# An Antibody Interface with a Dioxygenase Ferredoxin

A surface that mixes charged side chains with exposed hydrophobic groups poses a double problem: a binder must cover the nonpolar patches while compensating the charges it shields from water. The target here, the ferredoxin subunit of a bifunctional 3-phenylpropionate/cinnamic acid dioxygenase from Actinomycetes, presents such a surface to an antibody Fv. Nothing has been assayed; all structures and effects on binding are computed.

Target sequence: MIELCPLGDLVAGTVTRVAPPGLPAALALVRIGDRVFCIDDTCSHETASLSDGWLAGYQIECPLHESRFDLRTGAPDCPPARRPVRVYDVVVVNGMVCVEAEGTA

Starting design: VH: QVQLQQSGSEMARPGASVKLPCKASGDTSLSPFIHWVKQRHGHGPEWIGNISLNNGVTNYAEKFKNKVTLTVDRSSRTVYMHLSRLTSEDSAVYYCTRRNPELNTTYWGQGTSLTVSS VL: DILMTQTPLSLPVSLGDQASISCRSSQNLADDLGINWLEWYLQRPGQSPKLLIYKASNRASGVPDRFSGSGSGTDFTLKISRVEAEDLGIYYCFQMLEYPRTFGGGTKLEIK

Numbering runs sequentially along each chain, without an antibody scheme. Binder residues are marked heavy or light, and unmarked residues belong to the target. Each design is made from, and compared with, the best design so far.

## The heavy-chain loops around W54 and E61

For this binder, heavy N54I + heavy N55Y is predicted to hinder binding. The isoleucine still rests against W54, but the tyrosine exchanges heavy N55's contact with W54 and hydrogen bond to the P63 backbone for bonds to the D52 and G53 backbones. These may be a poor substitute.

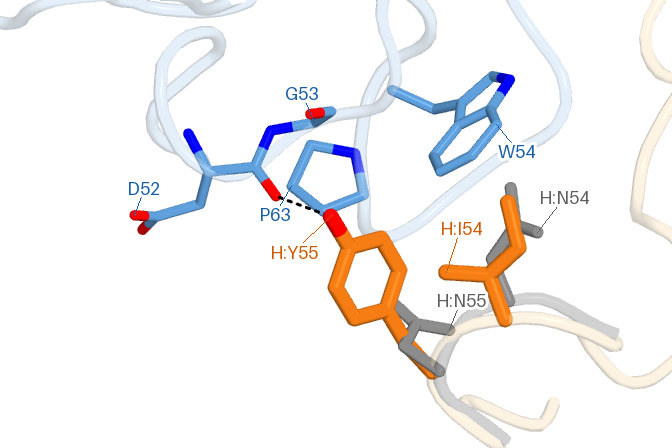
Heavy N54I + heavy N55Y near D52, G53, W54 and P63, with old side chains gray, new ones orange and target residues blue. In every panel, a dashed line is a polar contact in that particular model; the text goes by what most predictions agree on, which may be fewer bonds.

Following heavy S31E + light L33Y, modelled binding is reduced. The glutamate gains a salt bridge to R68 but loses the serine's hydrogen bond to E66 and approaches E61, which probably repels it. The tyrosine lies against A75 and P76 instead of P84, and heavy L30 loses its bond to R68.

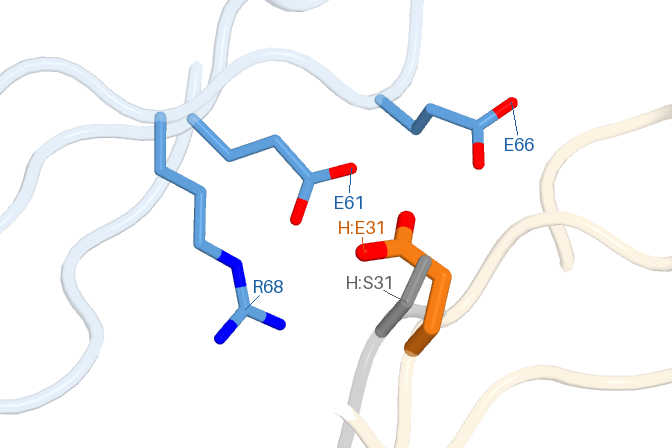
Heavy S31E beside E61, E66 and R68.

The binder bearing heavy F33W + heavy N55G + light D31Y is predicted to fall far short of the best design so far. The original residues touch H65 and E66, W54 and P63, and R82, respectively. The mutant cannot be placed reliably, so its contacts are unknown.

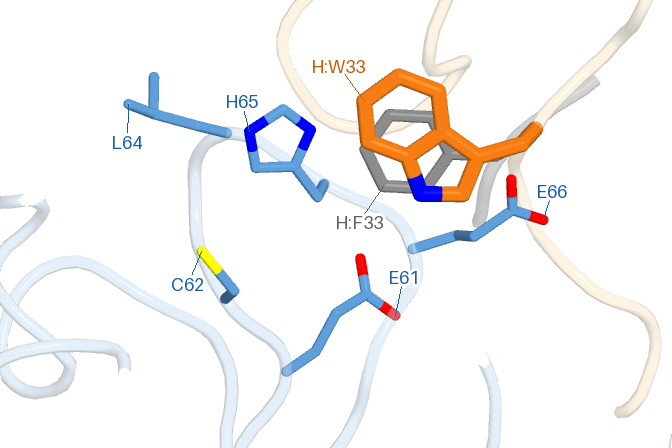
Heavy F33W with E61, L64, H65 and E66.

## The contacts around C78 and R82

Once heavy S29Y + heavy P101E + light W37I is in the sequence, expected affinity is much lower. No dependable pose emerges. Removing the broad light-chain indole from D77, C78 and P79 may contribute, as may adding an acid near D77 or disturbing heavy S29's backbone bond to R68.

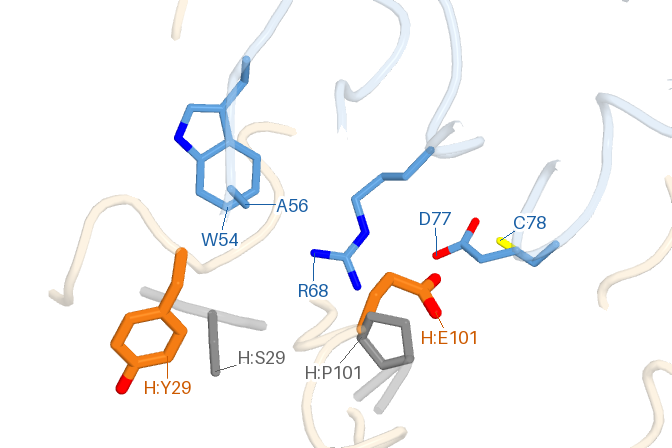
Heavy S29Y + heavy P101E with W54, R68, D77 and C78.

With heavy R99E + light L97F, predicted affinity decreases sharply. The original side chains contact C78 and R82, respectively, while the mutant's placement is uncertain. Charge reversal near an acidic surface is a plausible cause.

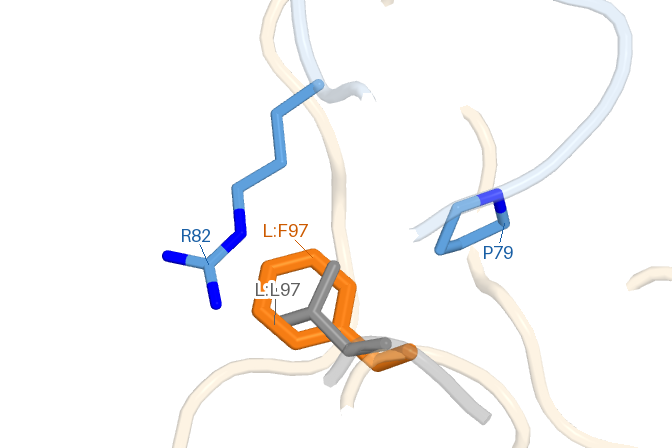
Light L97F beside P79 and R82.

Carrying heavy F33N + light D32G + light L33F, the modelled complex appears far less stable than the best design so far. The mutations remove the ring against H65 and E66 and alter the loop meeting R82, R83 and P84. Without a trustworthy pose, the cause remains open.

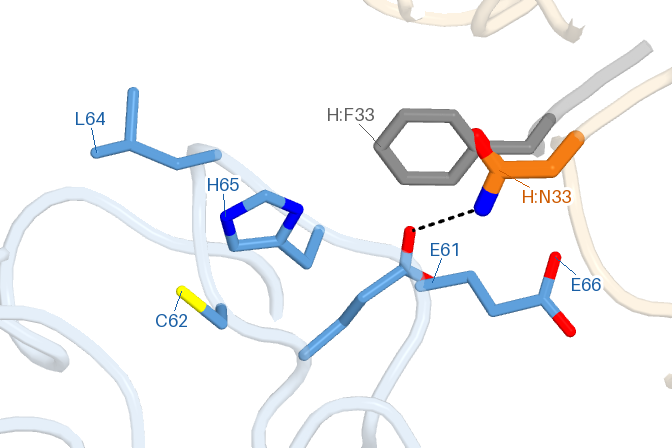
Heavy F33N with E61, L64, H65 and E66.

## The segment from E61 to E66

Heavy H35R + heavy T106Y is predicted to help binding, and both mutations are carried forward. Arginine replaces the histidine's hydrogen bond to E66 with a salt bridge, while the tyrosine makes no lasting target contact. Heavy S31 leaves E66, but heavy N50 bonds to it, heavy F33 reaches L64 and heavy R99 pairs with D77. The benefit may lie in this wider rearrangement.

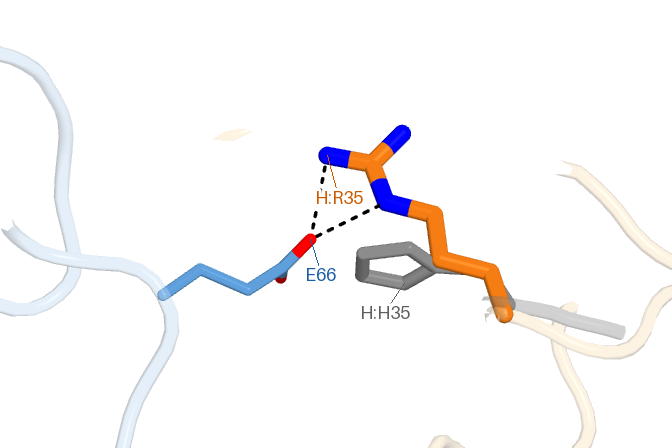
Heavy H35R beside E66.

Following heavy F33L + light Y99L, computed binding is greatly reduced, and no reliable pose is found. Both original rings touch H65, and the tyrosine also hydrogen-bonds to E66. Leucine retains hydrophobicity but offers neither a flat face nor a hydroxyl, which may explain the loss.

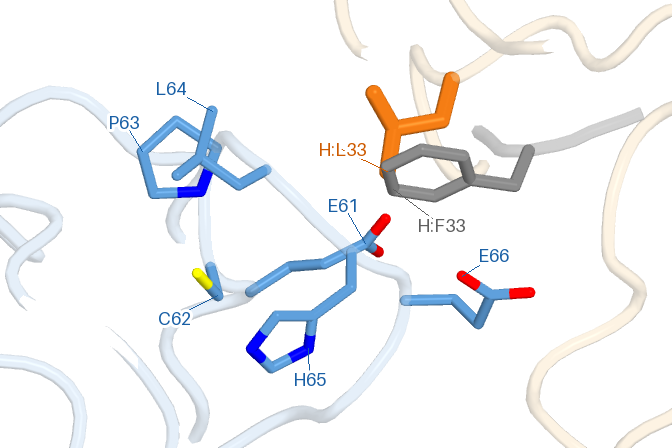
Heavy F33L with target residues E61 to E66.

The binder bearing heavy P32N + light L33F + light M96K is predicted to outperform the best design so far, and replaces it. Where proline only rests against E61, asparagine hydrogen-bonds to it through both backbone and side chain, and also touches W54. Proline lacks the donors for such bonds. Light F33 adds P76 to the P84 contact, and light K96 stays against C78, although light D31 and light D32 release R82.

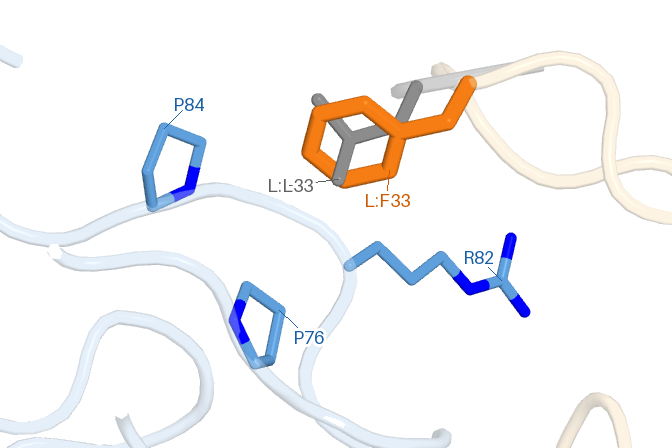
Light L33F with P76, R82 and P84.

Once heavy F33E + heavy N54F + heavy N59I is introduced, expected affinity is far lower. The three positions lose, respectively, packing against L64, packing against W54 and a hydrogen bond to the L64 backbone. Heavy N32 also loses a bond to E61, and a carboxylate beside E66 is probably unfavorable.

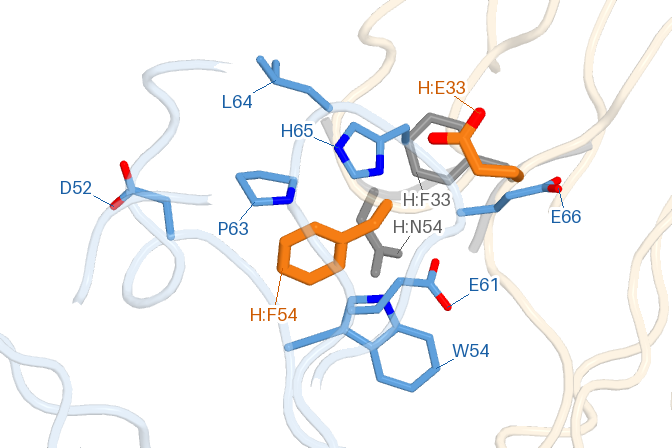
Heavy F33E + heavy N54F with D52, W54, L64, H65 and E66.

With heavy F33S + heavy P101S + light Y99R, predicted affinity drops steeply. The mutant has no credible placement, but it lacks both rings around H65 and the proline against R68. Serine is probably too small to replace such packing.

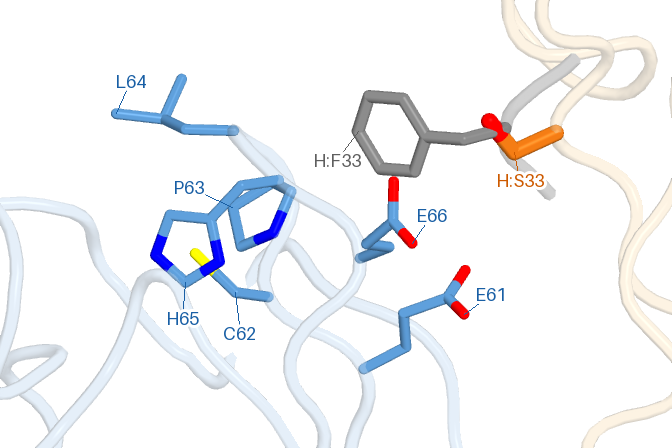
Heavy F33S, laid onto the earlier design's pose, with target residues E61 to E66.

Carrying heavy N50A + heavy N59S + heavy Y106H, the modelled complex appears less stable. Heavy N50 and heavy Y106 only graze E66 beforehand, and none of the replacements holds a steady contact. The clearest loss is heavy N59's bond to the L64 backbone, which serine may be too short to reach; light K96 also leaves C78.

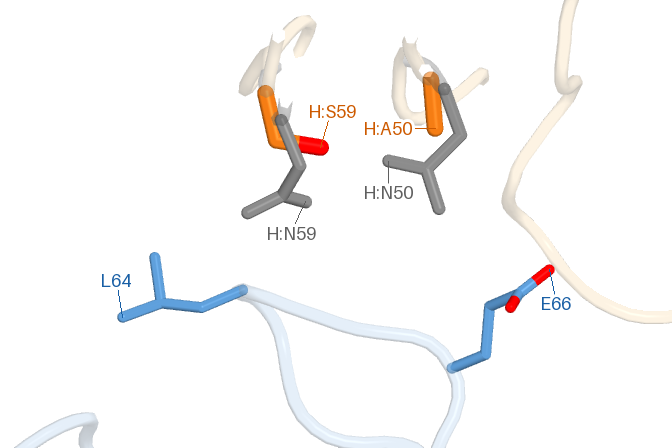
Heavy N50A + heavy N59S with L64 and E66.

## The W54 edge and the loop from P76 to P84

Heavy N54I + light F33L + light K96M is predicted to be about neutral for binding and is not retained. Contacts with W54, P84 and C78 persist. The P76 contact and heavy R99's bond to E66 disappear, while light D31 and light D32 regain R82. Since both light-chain mutations are reversions, heavy P32N seems the likeliest source of the earlier gain, although it is never tested alone.

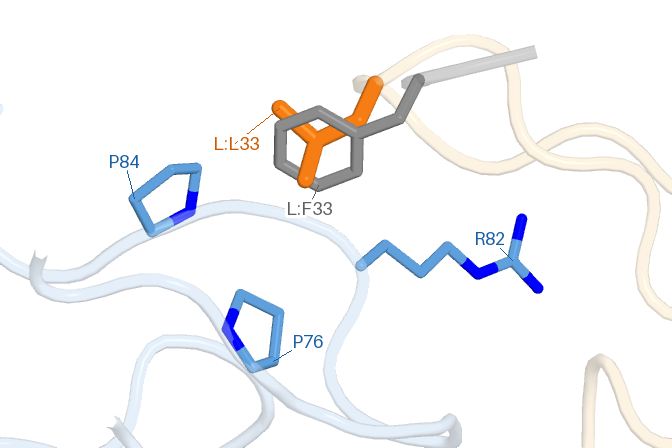
Light F33L with P76, R82 and P84.

Following heavy N54I + heavy R99P + light A30S, computed binding is strongly reduced. The isoleucine keeps the W54 contact, and light position 30 has no steady contact either way. Proline, however, merely brushes E66, forfeiting arginine's bond to that backbone, its salt bridge to D77 and its packing against C78. These losses probably dominate, though heavy N32 also loses a bond to E61.

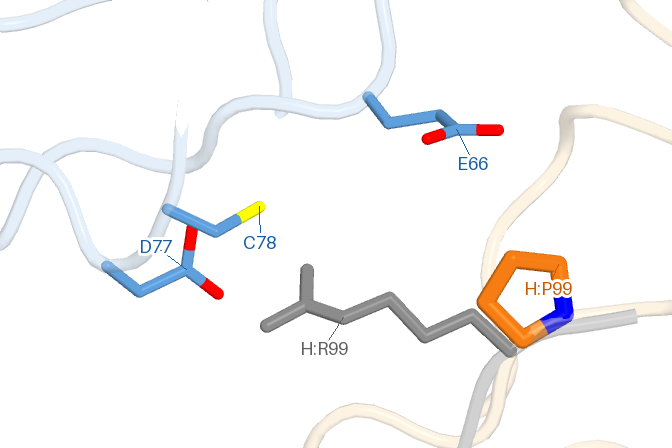
Heavy R99P with E66, D77 and C78.

The binder bearing heavy V57Y + heavy R99I is predicted to underperform the best design so far by a wide margin. Tyrosine preserves the L64 contact, but the same three arginine interactions vanish, along with light R101's salt bridge to E66. A hydrophobic side chain apparently cannot replace arginine's reach and charge.

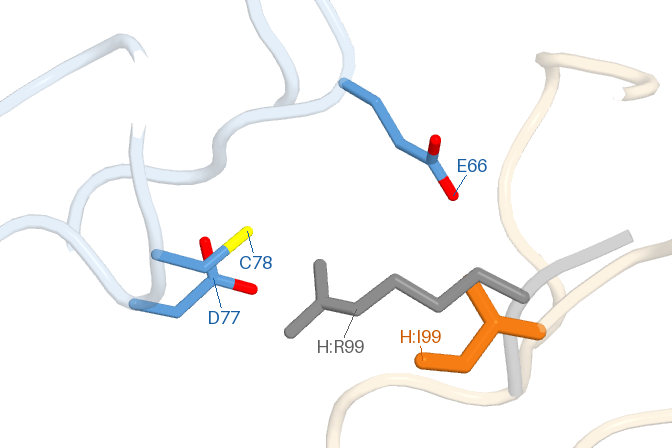
Heavy R99I with E66, D77 and C78.

## The charged residues E66, R68 and R82

Once heavy R35T + light A60Q + light L97W is in the sequence, expected affinity is higher, and all three are kept. Tryptophan maintains packing against R82 and adds a hydrogen bond through its own backbone; an indole may also suit the target's cationic group. Heavy R35 by now scarcely touches E66, so threonine seems to sacrifice little, and light Q60 has no steady target contact. Heavy F33 gains P63 and light Y99 bonds to the E66 backbone, but no mutation can be credited individually.

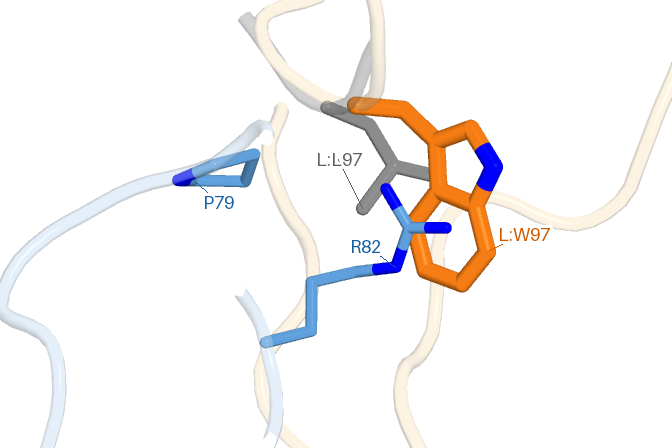
Light L97W beside P79 and R82.

With heavy S29T + heavy N54I, predicted affinity stays about level, and neither is retained. The bond to R68 survives, presumably because it uses the binder's backbone, and isoleucine meets W54 as asparagine does.

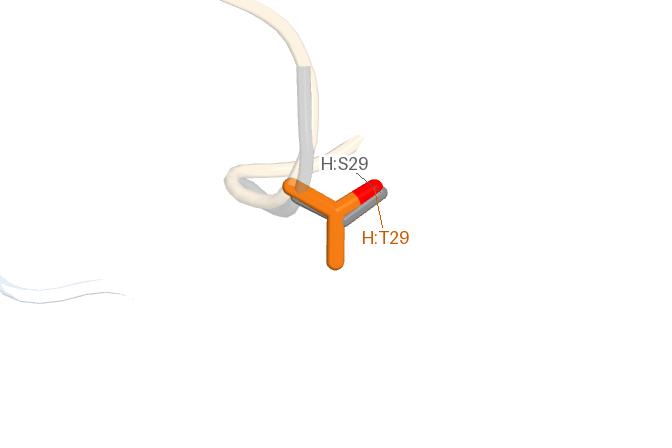
Heavy S29T, with no target residue close enough to be drawn.

Carrying heavy T35E + light W97Q, the modelled complex appears less stable than the best design so far. Glutamine keeps the backbone bond to R82 but loses the packing, while glutamate brings a like charge close to E66. Either could contribute, and light Y99 also loses its bond to the E66 backbone.

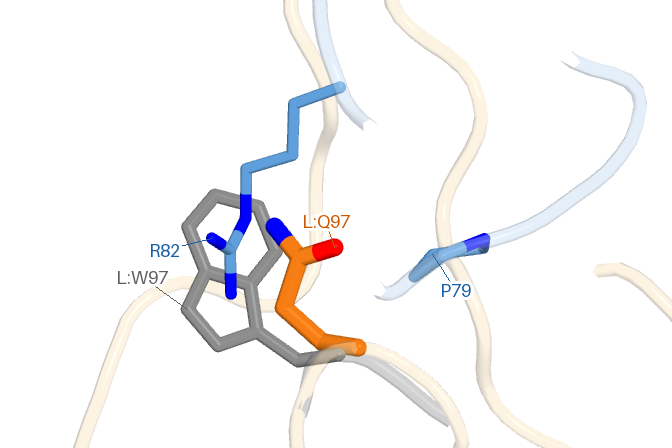
Light W97Q beside P79 and R82.

## The interface as a whole

The best design overall carries heavy P32N + heavy H35T + heavy T106Y + light L33F + light A60Q + light M96K + light L97W. Its interface is modelled with confidence, and it is predicted to bind far better than the starting design.

Final design: VH: QVQLQQSGSEMARPGASVKLPCKASGDTSLSNFITWVKQRHGHGPEWIGNISLNNGVTNYAEKFKNKVTLTVDRSSRTVYMHLSRLTSEDSAVYYCTRRNPELNTYYWGQGTSLTVSS VL: DILMTQTPLSLPVSLGDQASISCRSSQNLADDFGINWLEWYLQRPGQSPKLLIYKASNRQSGVPDRFSGSGSGTDFTLKISRVEAEDLGIYYCFQKWEYPRTFGGGTKLEIK

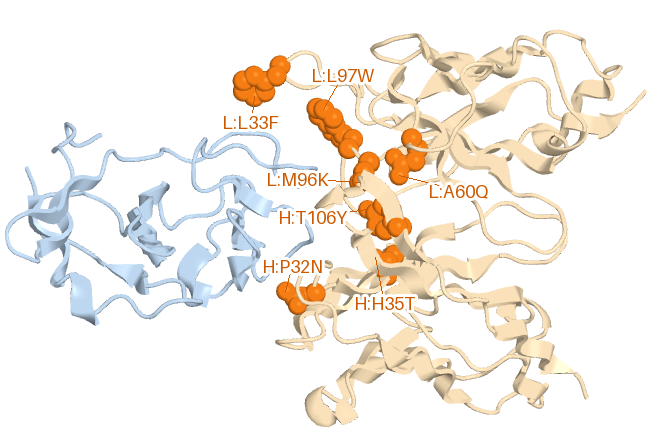
The final complex, with the target pale blue, the binder pale orange and side chains that differ from the start as orange spheres.

The predictions favor an aromatic center surrounded by polar partners for the target's acids, although grouped mutations make each assignment an inference. Heavy F33 and light Y99 supply rings around H65. Heavy R99 and light R101 supply positive charge for D77 and E66, and heavy N32 donates hydrogen bonds to E61. Asparagines at heavy 55 and 59 suit the backbone of P63 and L64, while tryptophans at light 37 and 97 cover C78, P79 and R82.

Threonine at heavy 29 and isoleucine at heavy 54 appear tolerated. The predictions disfavor acidic side chains near E61 or E66, as at heavy 31, 33 and 35, and above all the replacement of heavy F33 or heavy R99, which accompanies a large computed loss in every design that includes it.